A leucine, exposed on a helix and flanked by glutamates, gives this binding site its character: a small greasy spot in charged surroundings. The target is a LuxR-family regulatory protein from Pontibacter, possibly just one domain of it, and the binder is an antibody Fv.

Target sequence: MLKNVQLLNKQECQVIAYLADGLTHEQIGKKLEWSELTVESRLEEMMRKLNMSHSYQLISWAYLEGVLK

Starting design: VH: EVQLVQSGAEVKKPGESLKISCKGSGYNFTSSDIGWVRQMPGKGLEWMGMIFVNDSDTRYSPSFQGQVTISADKSITTAYLQWSSLKASDTAMYYCARLTGSTSEGESAPWGQGTLVTVSS VL: DIVMTQTPLSSPVTLGQPASISCRSSQSNIYEFAYKWLSWLQQRPGQPPRLLIYKVSNRASGVPDRFSGSGAGTDFTLKISRVEAEDVGVYYCMQIREFIGTFGGGTKVEIK

Folding the sequences together gives this model.
Amino acid sequence: MLKNVQLLNKQECQVIAYLADGLTHEQIGKKLEWSELTVESRLEEMMRKLNMSHSYQLISWAYLEGVLK
Amino acid sequence: EVQLVQSGAEVKKPGESLKISCKGSGYNFTSSDIGWVRQMPGKGLEWMGMIFVNDSDTRYSPSFQGQVTISADKSITTAYLQWSSLKASDTAMYYCARLTGSTSEGESAPWGQGTLVTVSS
Amino acid sequence: DIVMTQTPLSSPVTLGQPASISCRSSQSNIYEFAYKWLSWLQQRPGQPPRLLIYKVSNRASGVPDRFSGSGAGTDFTLKISRVEAEDVGVYYCMQIREFIGTFGGGTKVEIK
């Protein structure tokens, strides 16, 4: 399913980029000054918006849509 | 020590506004998440909502959306819960809590002492 | 509509005997990472709630080791290995998911 990149804001795209770099949720939280709870809650919200259930789907989608290069 | 200290008890009439506070100390307030919880007399705990203090992003339980406002002032390390027009059914104890983050911060996730709000004519 | 079902409602226990409290979430985890934002709280008579267990099984600071948490998926358990008089109160599970917290209905622990 094709998704519009306008559904994600700059911080959400940054989270996907960190996931693609292999960072854990805790490490992403340290980078963004968010709690790990916040990282995971925003990931769940993002996945729900995109109708996804796995980080691999987010990362693959981001490269296909040009969010990541 | 890590603490959340809430403002004192309030006695109000229906239709009045109210803003109660929750002041944090002993930890990095800006990177924490603060939740608000209602406990009606003799009842259990109810989630009202939370604020991500870092970017002031607020999220409300559906039951409380549009009923209260949650906010924070980073400069004085304080979170707030606010009503524009109180109802008698708002009579309850209100707690703030620091939500768990990292493992070490999770060990110090205090609850405030509570603020009793009484709304009666 | 997420529901946390907590059993039993009341747990009268003889001093020094164990107590066990169950909490079941109506919300299943559909995401690839394990869900872990389940906490247990204690509310002694006339006091605010106090965190006992966070992230399913970690004891909060100052919580005695007679308290333990376990579980996965939708089923979680709080155990008190030897109930003491100071353990009297109401215990709640709390789940946070997608920024929404949900409490169980509470379990009153009392000495019989």

Every structure and outcome here is computed, and none has been confirmed by experiment. Binder residues carry H: for the heavy chain or L: for the light chain, while target residues have no prefix. Numbering runs sequentially along each chain. Each round is compared with the reference, the best design so far, which at first is the starting design.

## Round 1: H:F52Y/H:N54Q

In CDR-H2, H:Phe52 rests against Thr38 and Arg42, while H:Asn54 grazes Glu33. Variant H:F52Y/H:N54Q is predicted to preserve affinity, and the reference stays.

The tyrosine lies against Trp34 and hydrogen-bonds to it, and the glutamine only brushes Leu32 and Glu33. One set of ring contacts seems to replace another of similar value.

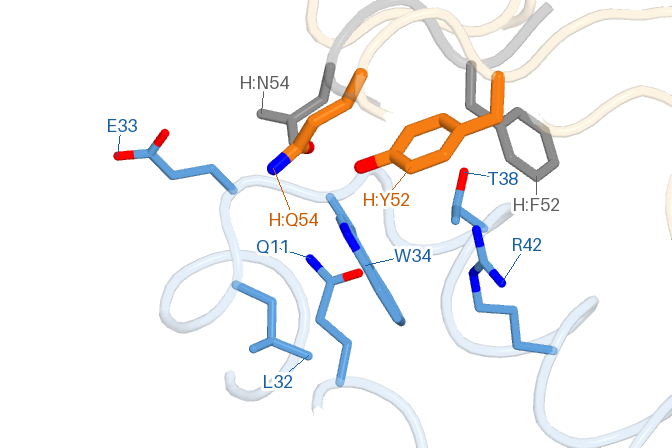
H:F52Y/H:N54Q near Glu33, Trp34, Thr38 and Arg42, with old side chains gray, new ones orange and target residues blue. Only one of the repeated predictions is pictured each time, with dashes for its possible hydrogen bonds; the discussion ignores those that don't recur across predictions.

## Round 2: H:T100S/L:I30V/L:W37R

L:Trp37 covers Glu36, Leu37 and Glu40, hydrogen-bonding to the last. H:Thr100 and L:Ile30 just reach Leu37 and Ser53, respectively. Assuming the binder acquires all three mutations, the complex is predicted to be more stable, and this becomes the reference.

L:Arg37 forms salt bridges with Glu40 and Glu44, although L:Lys36 loses its bridges to Glu36 and Glu40. The serine and valine make little or no contact. A positive charge between two glutamates one helical turn apart is the likeliest explanation, though it is not tested alone.

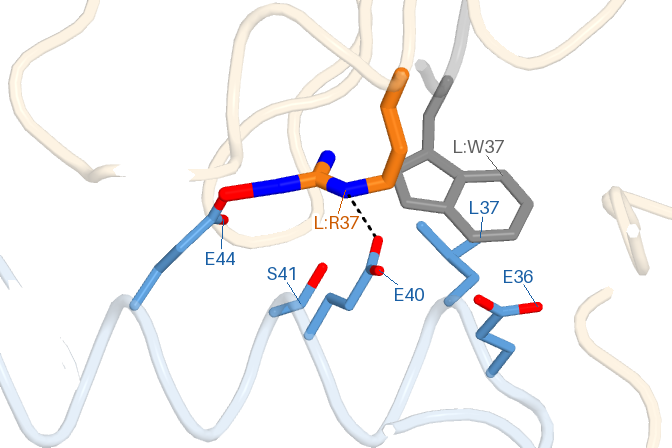
L:W37R with Glu36, Leu37, Glu40 and Glu44.

## Round 3: L:V30I/L:E32H

L:Val30 skims Ser53. L:Glu32 pairs backbone to backbone with Ser53 and hydrogen-bonds to His54 and Ser55. With L:V30I/L:E32H, the binder is expected to bind about as tightly, so the reference is unchanged.

The histidine keeps the Ser53 bond and still lies against His54 and Ser55, while the isoleucine remains peripheral. The backbone may matter more than the side chain at L:32.

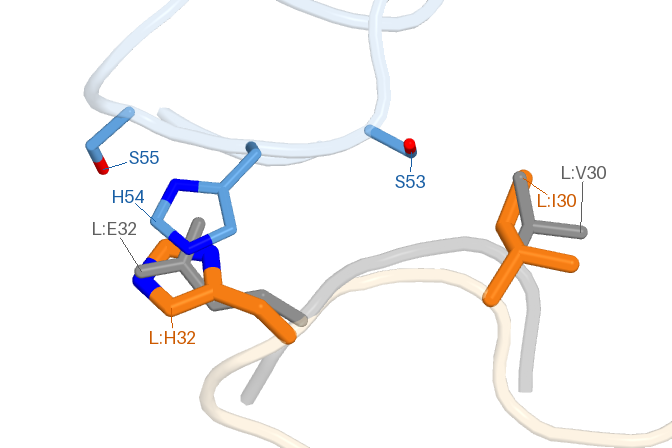
L:V30I/L:E32H beside Ser53, His54 and Ser55.

## Round 4: H:D33S/L:E32H

H:Asp33 hydrogen-bonds to Ser35 and Thr38 and touches Leu37, while L:Glu32 holds the stretch from Ser53 to Ser55. Variant H:D33S/L:E32H is predicted to lower affinity and is set aside.

L:His32 retains most of the glutamate's contacts, but H:Ser33 scarcely reaches Ser35 and Thr38. Since the histidine is tolerated in round 3, suspicion falls on losing the aspartate, whose carboxylate suits two hydroxyl partners.

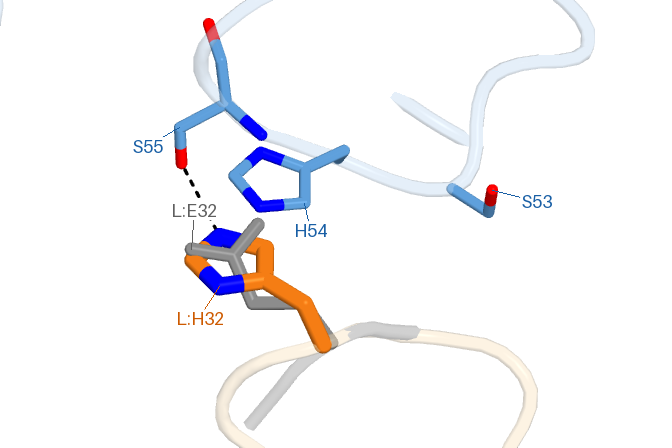
L:E32H with Ser53, His54 and Ser55.

## Round 5: H:S100T/L:R97V

H:Ser100 has no lasting contact with the target, and L:Arg97 only grazes Glu44 in the reference. Assuming the binder acquires H:S100T/L:R97V, the complex is expected to be more stable. Both mutations are carried forward.

The restored threonine brushes Leu37, and the valine brushes Glu44. Such faint contacts do not explain the gain.

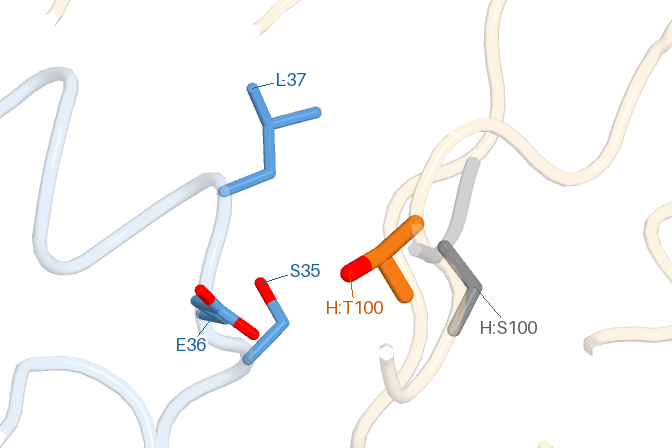
H:S100T near Ser35, Glu36 and Leu37.

## Round 6: H:S102R/L:R37Y

H:Ser102 hydrogen-bonds to Glu26, and L:Arg37 touches Leu37 while bridging Glu40 and Glu44. With H:S102R/L:R37Y, the binder is expected to bind less tightly, and the reference stands.

The tyrosine offers Glu40 a hydrogen bond but no charge. H:Arg102 leans on Glu36 without forming a salt bridge, and the bonds to Glu26 disappear. Either loss could account for the result.

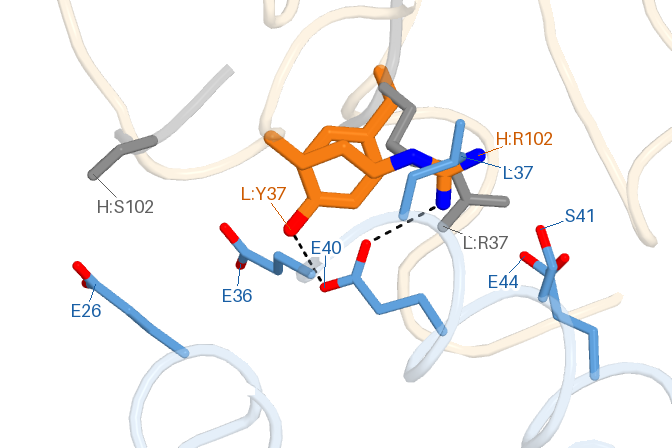
H:S102R/L:R37Y among Glu26, Glu36, Glu40 and Glu44.

## Round 7: L:F33M/L:V97T/L:E98D

L:Phe33 nestles among His25, Glu40, Leu43, Glu44 and Met47. L:Val97 skims Glu44, and L:Glu98 lies along Glu44 and Glu45 with a salt bridge to Arg48. The triple variant is modelled as affinity-lowering and is dropped.

The methionine misses Met47, the aspartate keeps the bridge but leaves Glu45, and the threonine stays marginal. Nearby L:Phe99 loses its backbone bond to Ser41. Several small losses of fit may add up.

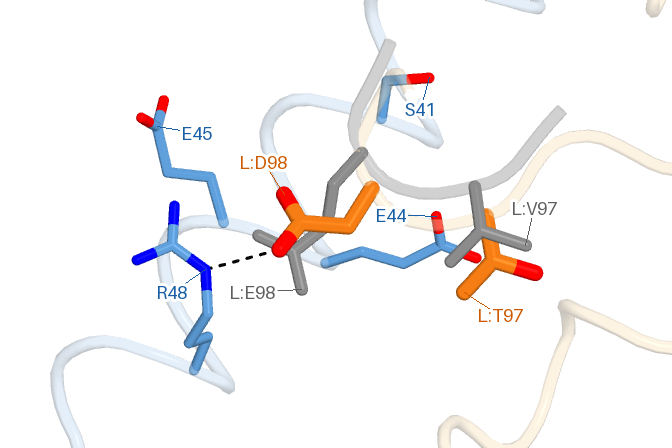
L:V97T/L:E98D with Ser41, Glu44, Glu45 and Arg48.

## Round 8: H:L99G/L:F33P/L:A34V

H:Leu99 presses on Leu37, L:Phe33 fills the patch around Leu43 and Met47, and L:Ala34 just reaches Glu44. Assuming the binder acquires these mutations, the complex is predicted to be far less stable, so none is kept.

None of the new residues holds a steady contact, and the binder shifts on the target. Two hydrophobic contacts vanish together, and proline may also distort CDR-L1.

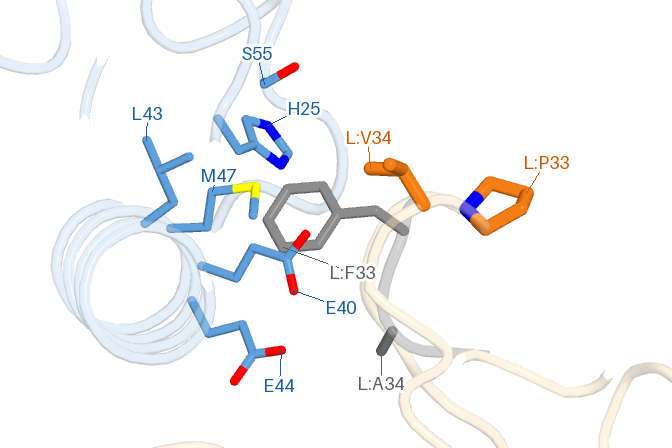
L:F33P/L:A34V near His25, Leu43, Glu44 and Met47.

## Round 9: H:D33Y/L:F33L/L:R37E

H:Asp33 bonds to Ser35 and Thr38, L:Phe33 covers Leu43 and Met47, and L:Arg37 pairs with Glu40 and Glu44. With all three replaced, the binder is expected to bind far less tightly, and the reference remains.

The variant cannot be placed on the target with confidence, so its contacts are unknown. Repulsion between L:Glu37 and the target's glutamates is plausible, as is crowding by the tyrosine.

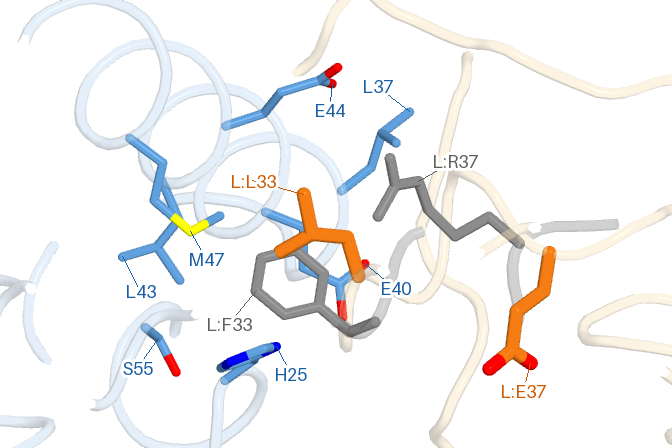
L:F33L/L:R37E with Glu40, Leu43, Glu44 and Met47.

## Round 10: H:L99F/L:F99Y

H:Leu99 contacts Leu37, while L:Phe99 spreads over Thr38, Ser41, Arg42 and Glu45. Variant H:L99F/L:F99Y is predicted to lower affinity and is not retained.

Despite its size, H:Phe99 hardly meets Leu37. L:Tyr99 gains a hydrogen bond to Arg42 but loses contact with Glu45. The added bond apparently fails to offset poorer packing.

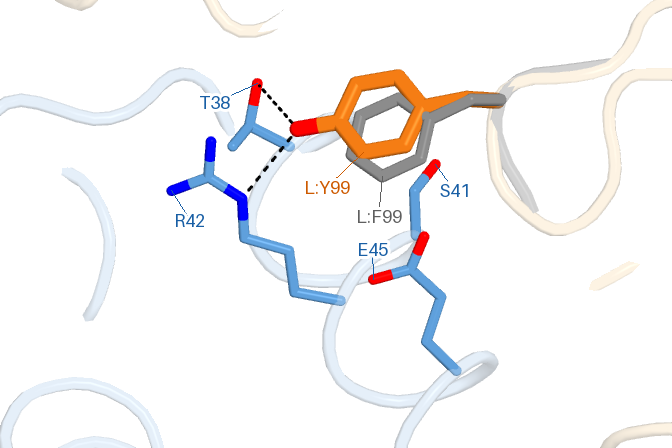
L:F99Y beside Thr38, Ser41, Arg42 and Glu45.

## Round 11: H:F52Y/L:R37I

In the reference, H:Phe52 sits against Trp34 and Thr38, and L:Arg37 bridges Glu40 and Glu44. Assuming the binder acquires H:F52Y/L:R37I, the complex is expected to be much less stable. The reference holds.

The tyrosine touches Trp34 and bonds to the Glu33 backbone, while the isoleucine only grazes the two glutamates. Because H:F52Y is tolerated in round 1, the missing salt bridges are the more probable cause.

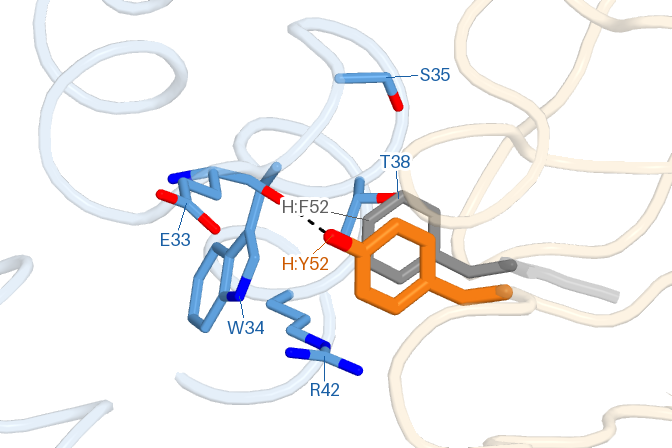
H:F52Y near Glu33, Trp34 and Thr38.

## Round 12: L:R37H/L:E98Y

Both original residues form salt bridges, L:Arg37 with Glu40 and Glu44, and L:Glu98 with Arg48. With L:R37H/L:E98Y, the binder is expected to bind far less tightly, and neither mutation is kept.

The histidine hydrogen-bonds to Glu40 and the tyrosine rests on Glu45 and Arg48, but all three bridges are gone. Histidine, shorter and mostly neutral, is probably a poor substitute for arginine here, though the tyrosine may contribute to the drop.

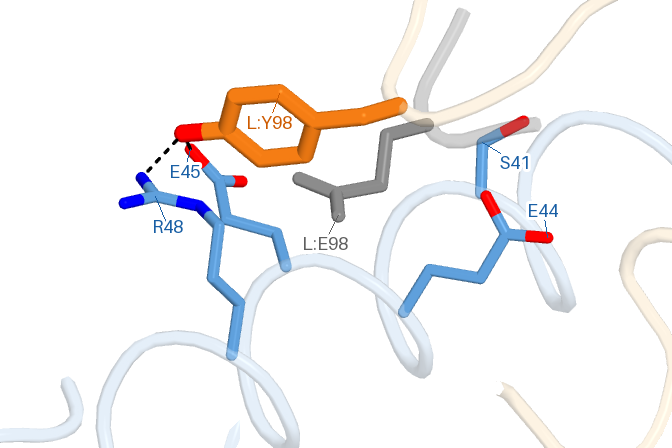
L:E98Y with Glu44, Glu45 and Arg48.

## Round 13: H:D55S/L:F33L/L:F99M

H:Asp55 forms a salt bridge with Arg42, L:Phe33 occupies the Leu43 and Met47 patch, and L:Phe99 spans the helix from Thr38 to Glu45. This variant is predicted to lower affinity sharply and is set aside.

The serine loses contact, and the methionine retains only Ser41. The leucine reaches the same partners as the ring it replaces. Losing both charge pairing and packing around Arg42 is a reasonable explanation, but the effects cannot be separated.

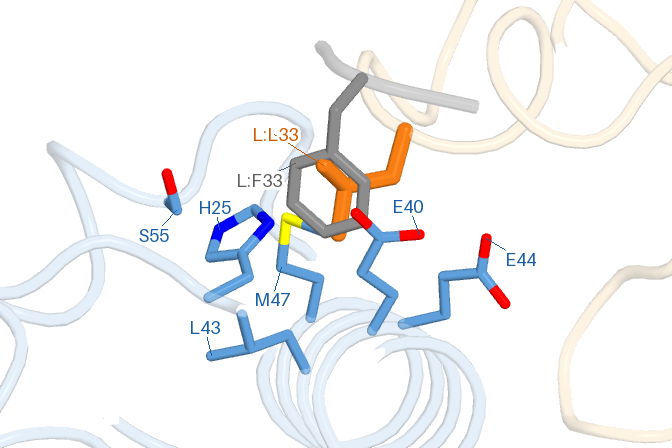
L:F33L among His25, Glu40, Leu43, Glu44 and Met47.

## Round 14: H:G101E/L:E98A

H:Gly101 skims Glu36. L:Glu98 bridges to Arg48, bonds through its backbone to Glu44 and sits near the like-charged Glu45. Assuming the binder acquires H:G101E/L:E98A, the complex is predicted to be about as stable as before, leaving the reference in place.

The alanine keeps only the backbone bond, and H:Glu101 stays marginal. The Arg48 bridge may be dispensable, or its loss may be balanced by less repulsion from Glu45 and a new bridge between H:Glu105 and Lys30.

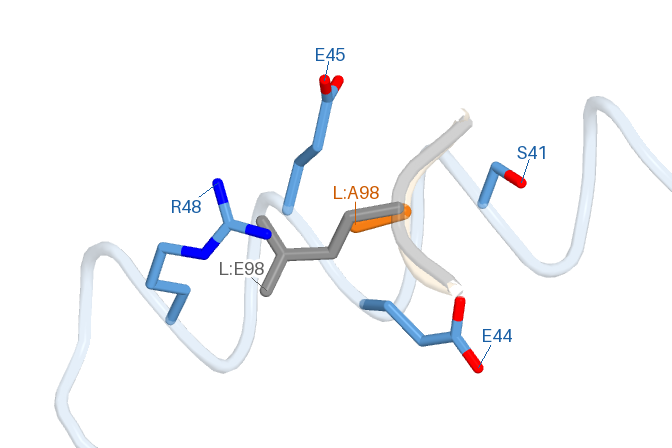
L:E98A beside Glu44, Glu45 and Arg48.

## Round 15: H:L99N/L:V30L/L:F33Y

H:Leu99 rests on Leu37, L:Val30 brushes Ser53, and L:Phe33 reaches Leu43 and its neighbors. With these three mutated, the binder is expected to bind much less tightly, and the reference is unchanged.

The asparagine leaves Leu37, the tyrosine loses Leu43, and L:Leu30 remains peripheral. CDR-H3 also gives up its bonds to Glu26. Placing polar groups at two hydrophobic contacts is probably costly.

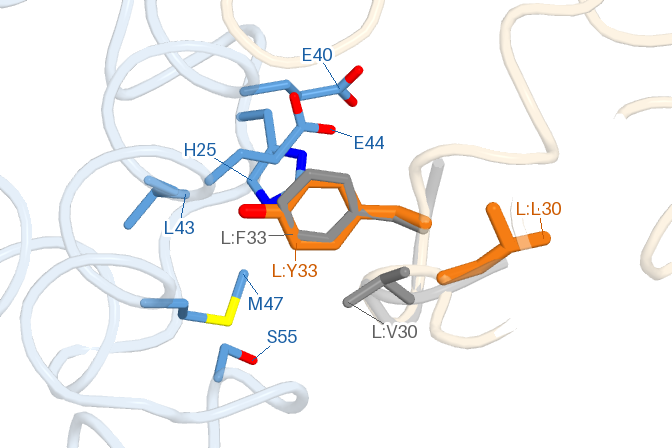
L:V30L/L:F33Y with His25, Leu43, Met47 and Ser55.

## Round 16: H:D33S/H:F52Y

H:Asp33 hydrogen-bonds to Ser35 and Thr38, and H:Phe52 touches Trp34 and Thr38. Variant H:D33S/H:F52Y is modelled as affinity-lowering and is dropped.

The tyrosine engages Glu33 and Trp34, while the serine again fails to keep the aspartate's bonds. As in round 4, H:D33S accompanies a mutation tolerated elsewhere, which strengthens the inference that the aspartate matters.

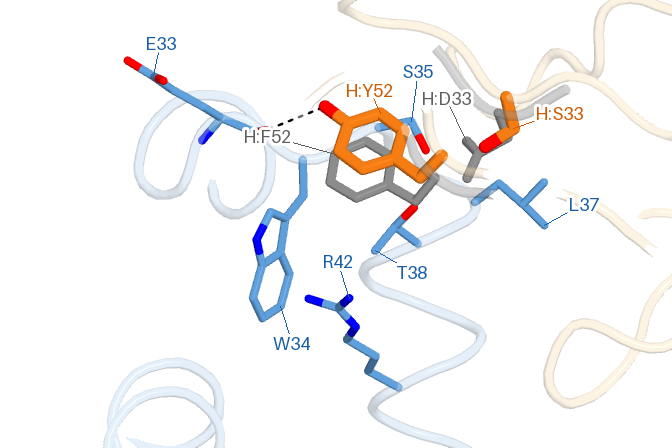
H:D33S/H:F52Y near Glu33, Trp34, Ser35 and Thr38.

## Round 17: H:F52V/H:T58S/L:V30I

H:Phe52 lies against Trp34 and Thr38, H:Thr58 has no steady partner, and L:Val30 grazes Ser53. Assuming the binder acquires all three mutations, the complex is predicted to be more stable, and this becomes the reference.

H:Val52 keeps the Thr38 contact, while the other two positions add none. Nearby, H:Ser31 gains a backbone bond to Ser35 and touches Glu33, and H:Asn54 bonds to the Leu32 backbone. A smaller side chain may let the heavy-chain loops settle closer, though no variant isolates it.

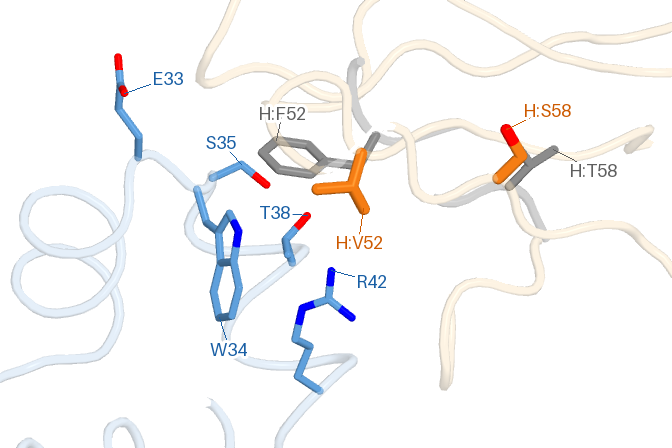
H:F52V/H:T58S with Glu33, Trp34, Ser35 and Thr38.

## What the target wants

The round 17 design is the best overall, with a confidently modelled interface and far better predicted binding than the start. Its net changes are H:F52V/H:T58S/L:W37R/L:R97V, since H:Thr100 and L:Ile30 have returned to their starting identities.

Final design: VH: EVQLVQSGAEVKKPGESLKISCKGSGYNFTSSDIGWVRQMPGKGLEWMGMIVVNDSDSRYSPSFQGQVTISADKSITTAYLQWSSLKASDTAMYYCARLTGSTSEGESAPWGQGTLVTVSS VL: DIVMTQTPLSSPVTLGQPASISCRSSQSNIYEFAYKRLSWLQQRPGQPPRLLIYKVSNRASGVPDRFSGSGAGTDFTLKISRVEAEDVGVYYCMQIVEFIGTFGGGTKVEIK

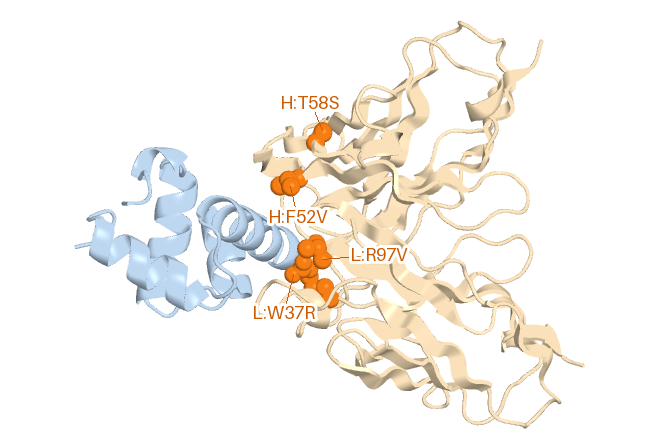
The whole final complex, with the target pale blue, the binder pale orange and side chains that differ from the start as orange spheres.

Because the mutations come in groups, preferences at single positions remain inferences. The predictions most consistently favor arginine at L:37, long and charged enough to pair with both Glu40 and Glu44. Around it they favor well-fitted hydrophobic side chains: phenylalanine at L:33 against Leu43 and Met47, leucine at H:99 against Leu37, and phenylalanine at L:99 along the helix. They also favor aspartate at H:33 for Ser35 and Thr38, probably an acid at H:55 for Arg42, and possibly a compact residue such as valine at H:52.

There is more latitude at L:30, and at L:32 and L:98, where backbone bonds survive substitution. The predictions argue against neutral or acidic residues at L:37, removing the carboxylate at H:33, proline at L:33, and adding polarity or changing shape at the hydrophobic contacts of L:33, H:99 and L:99.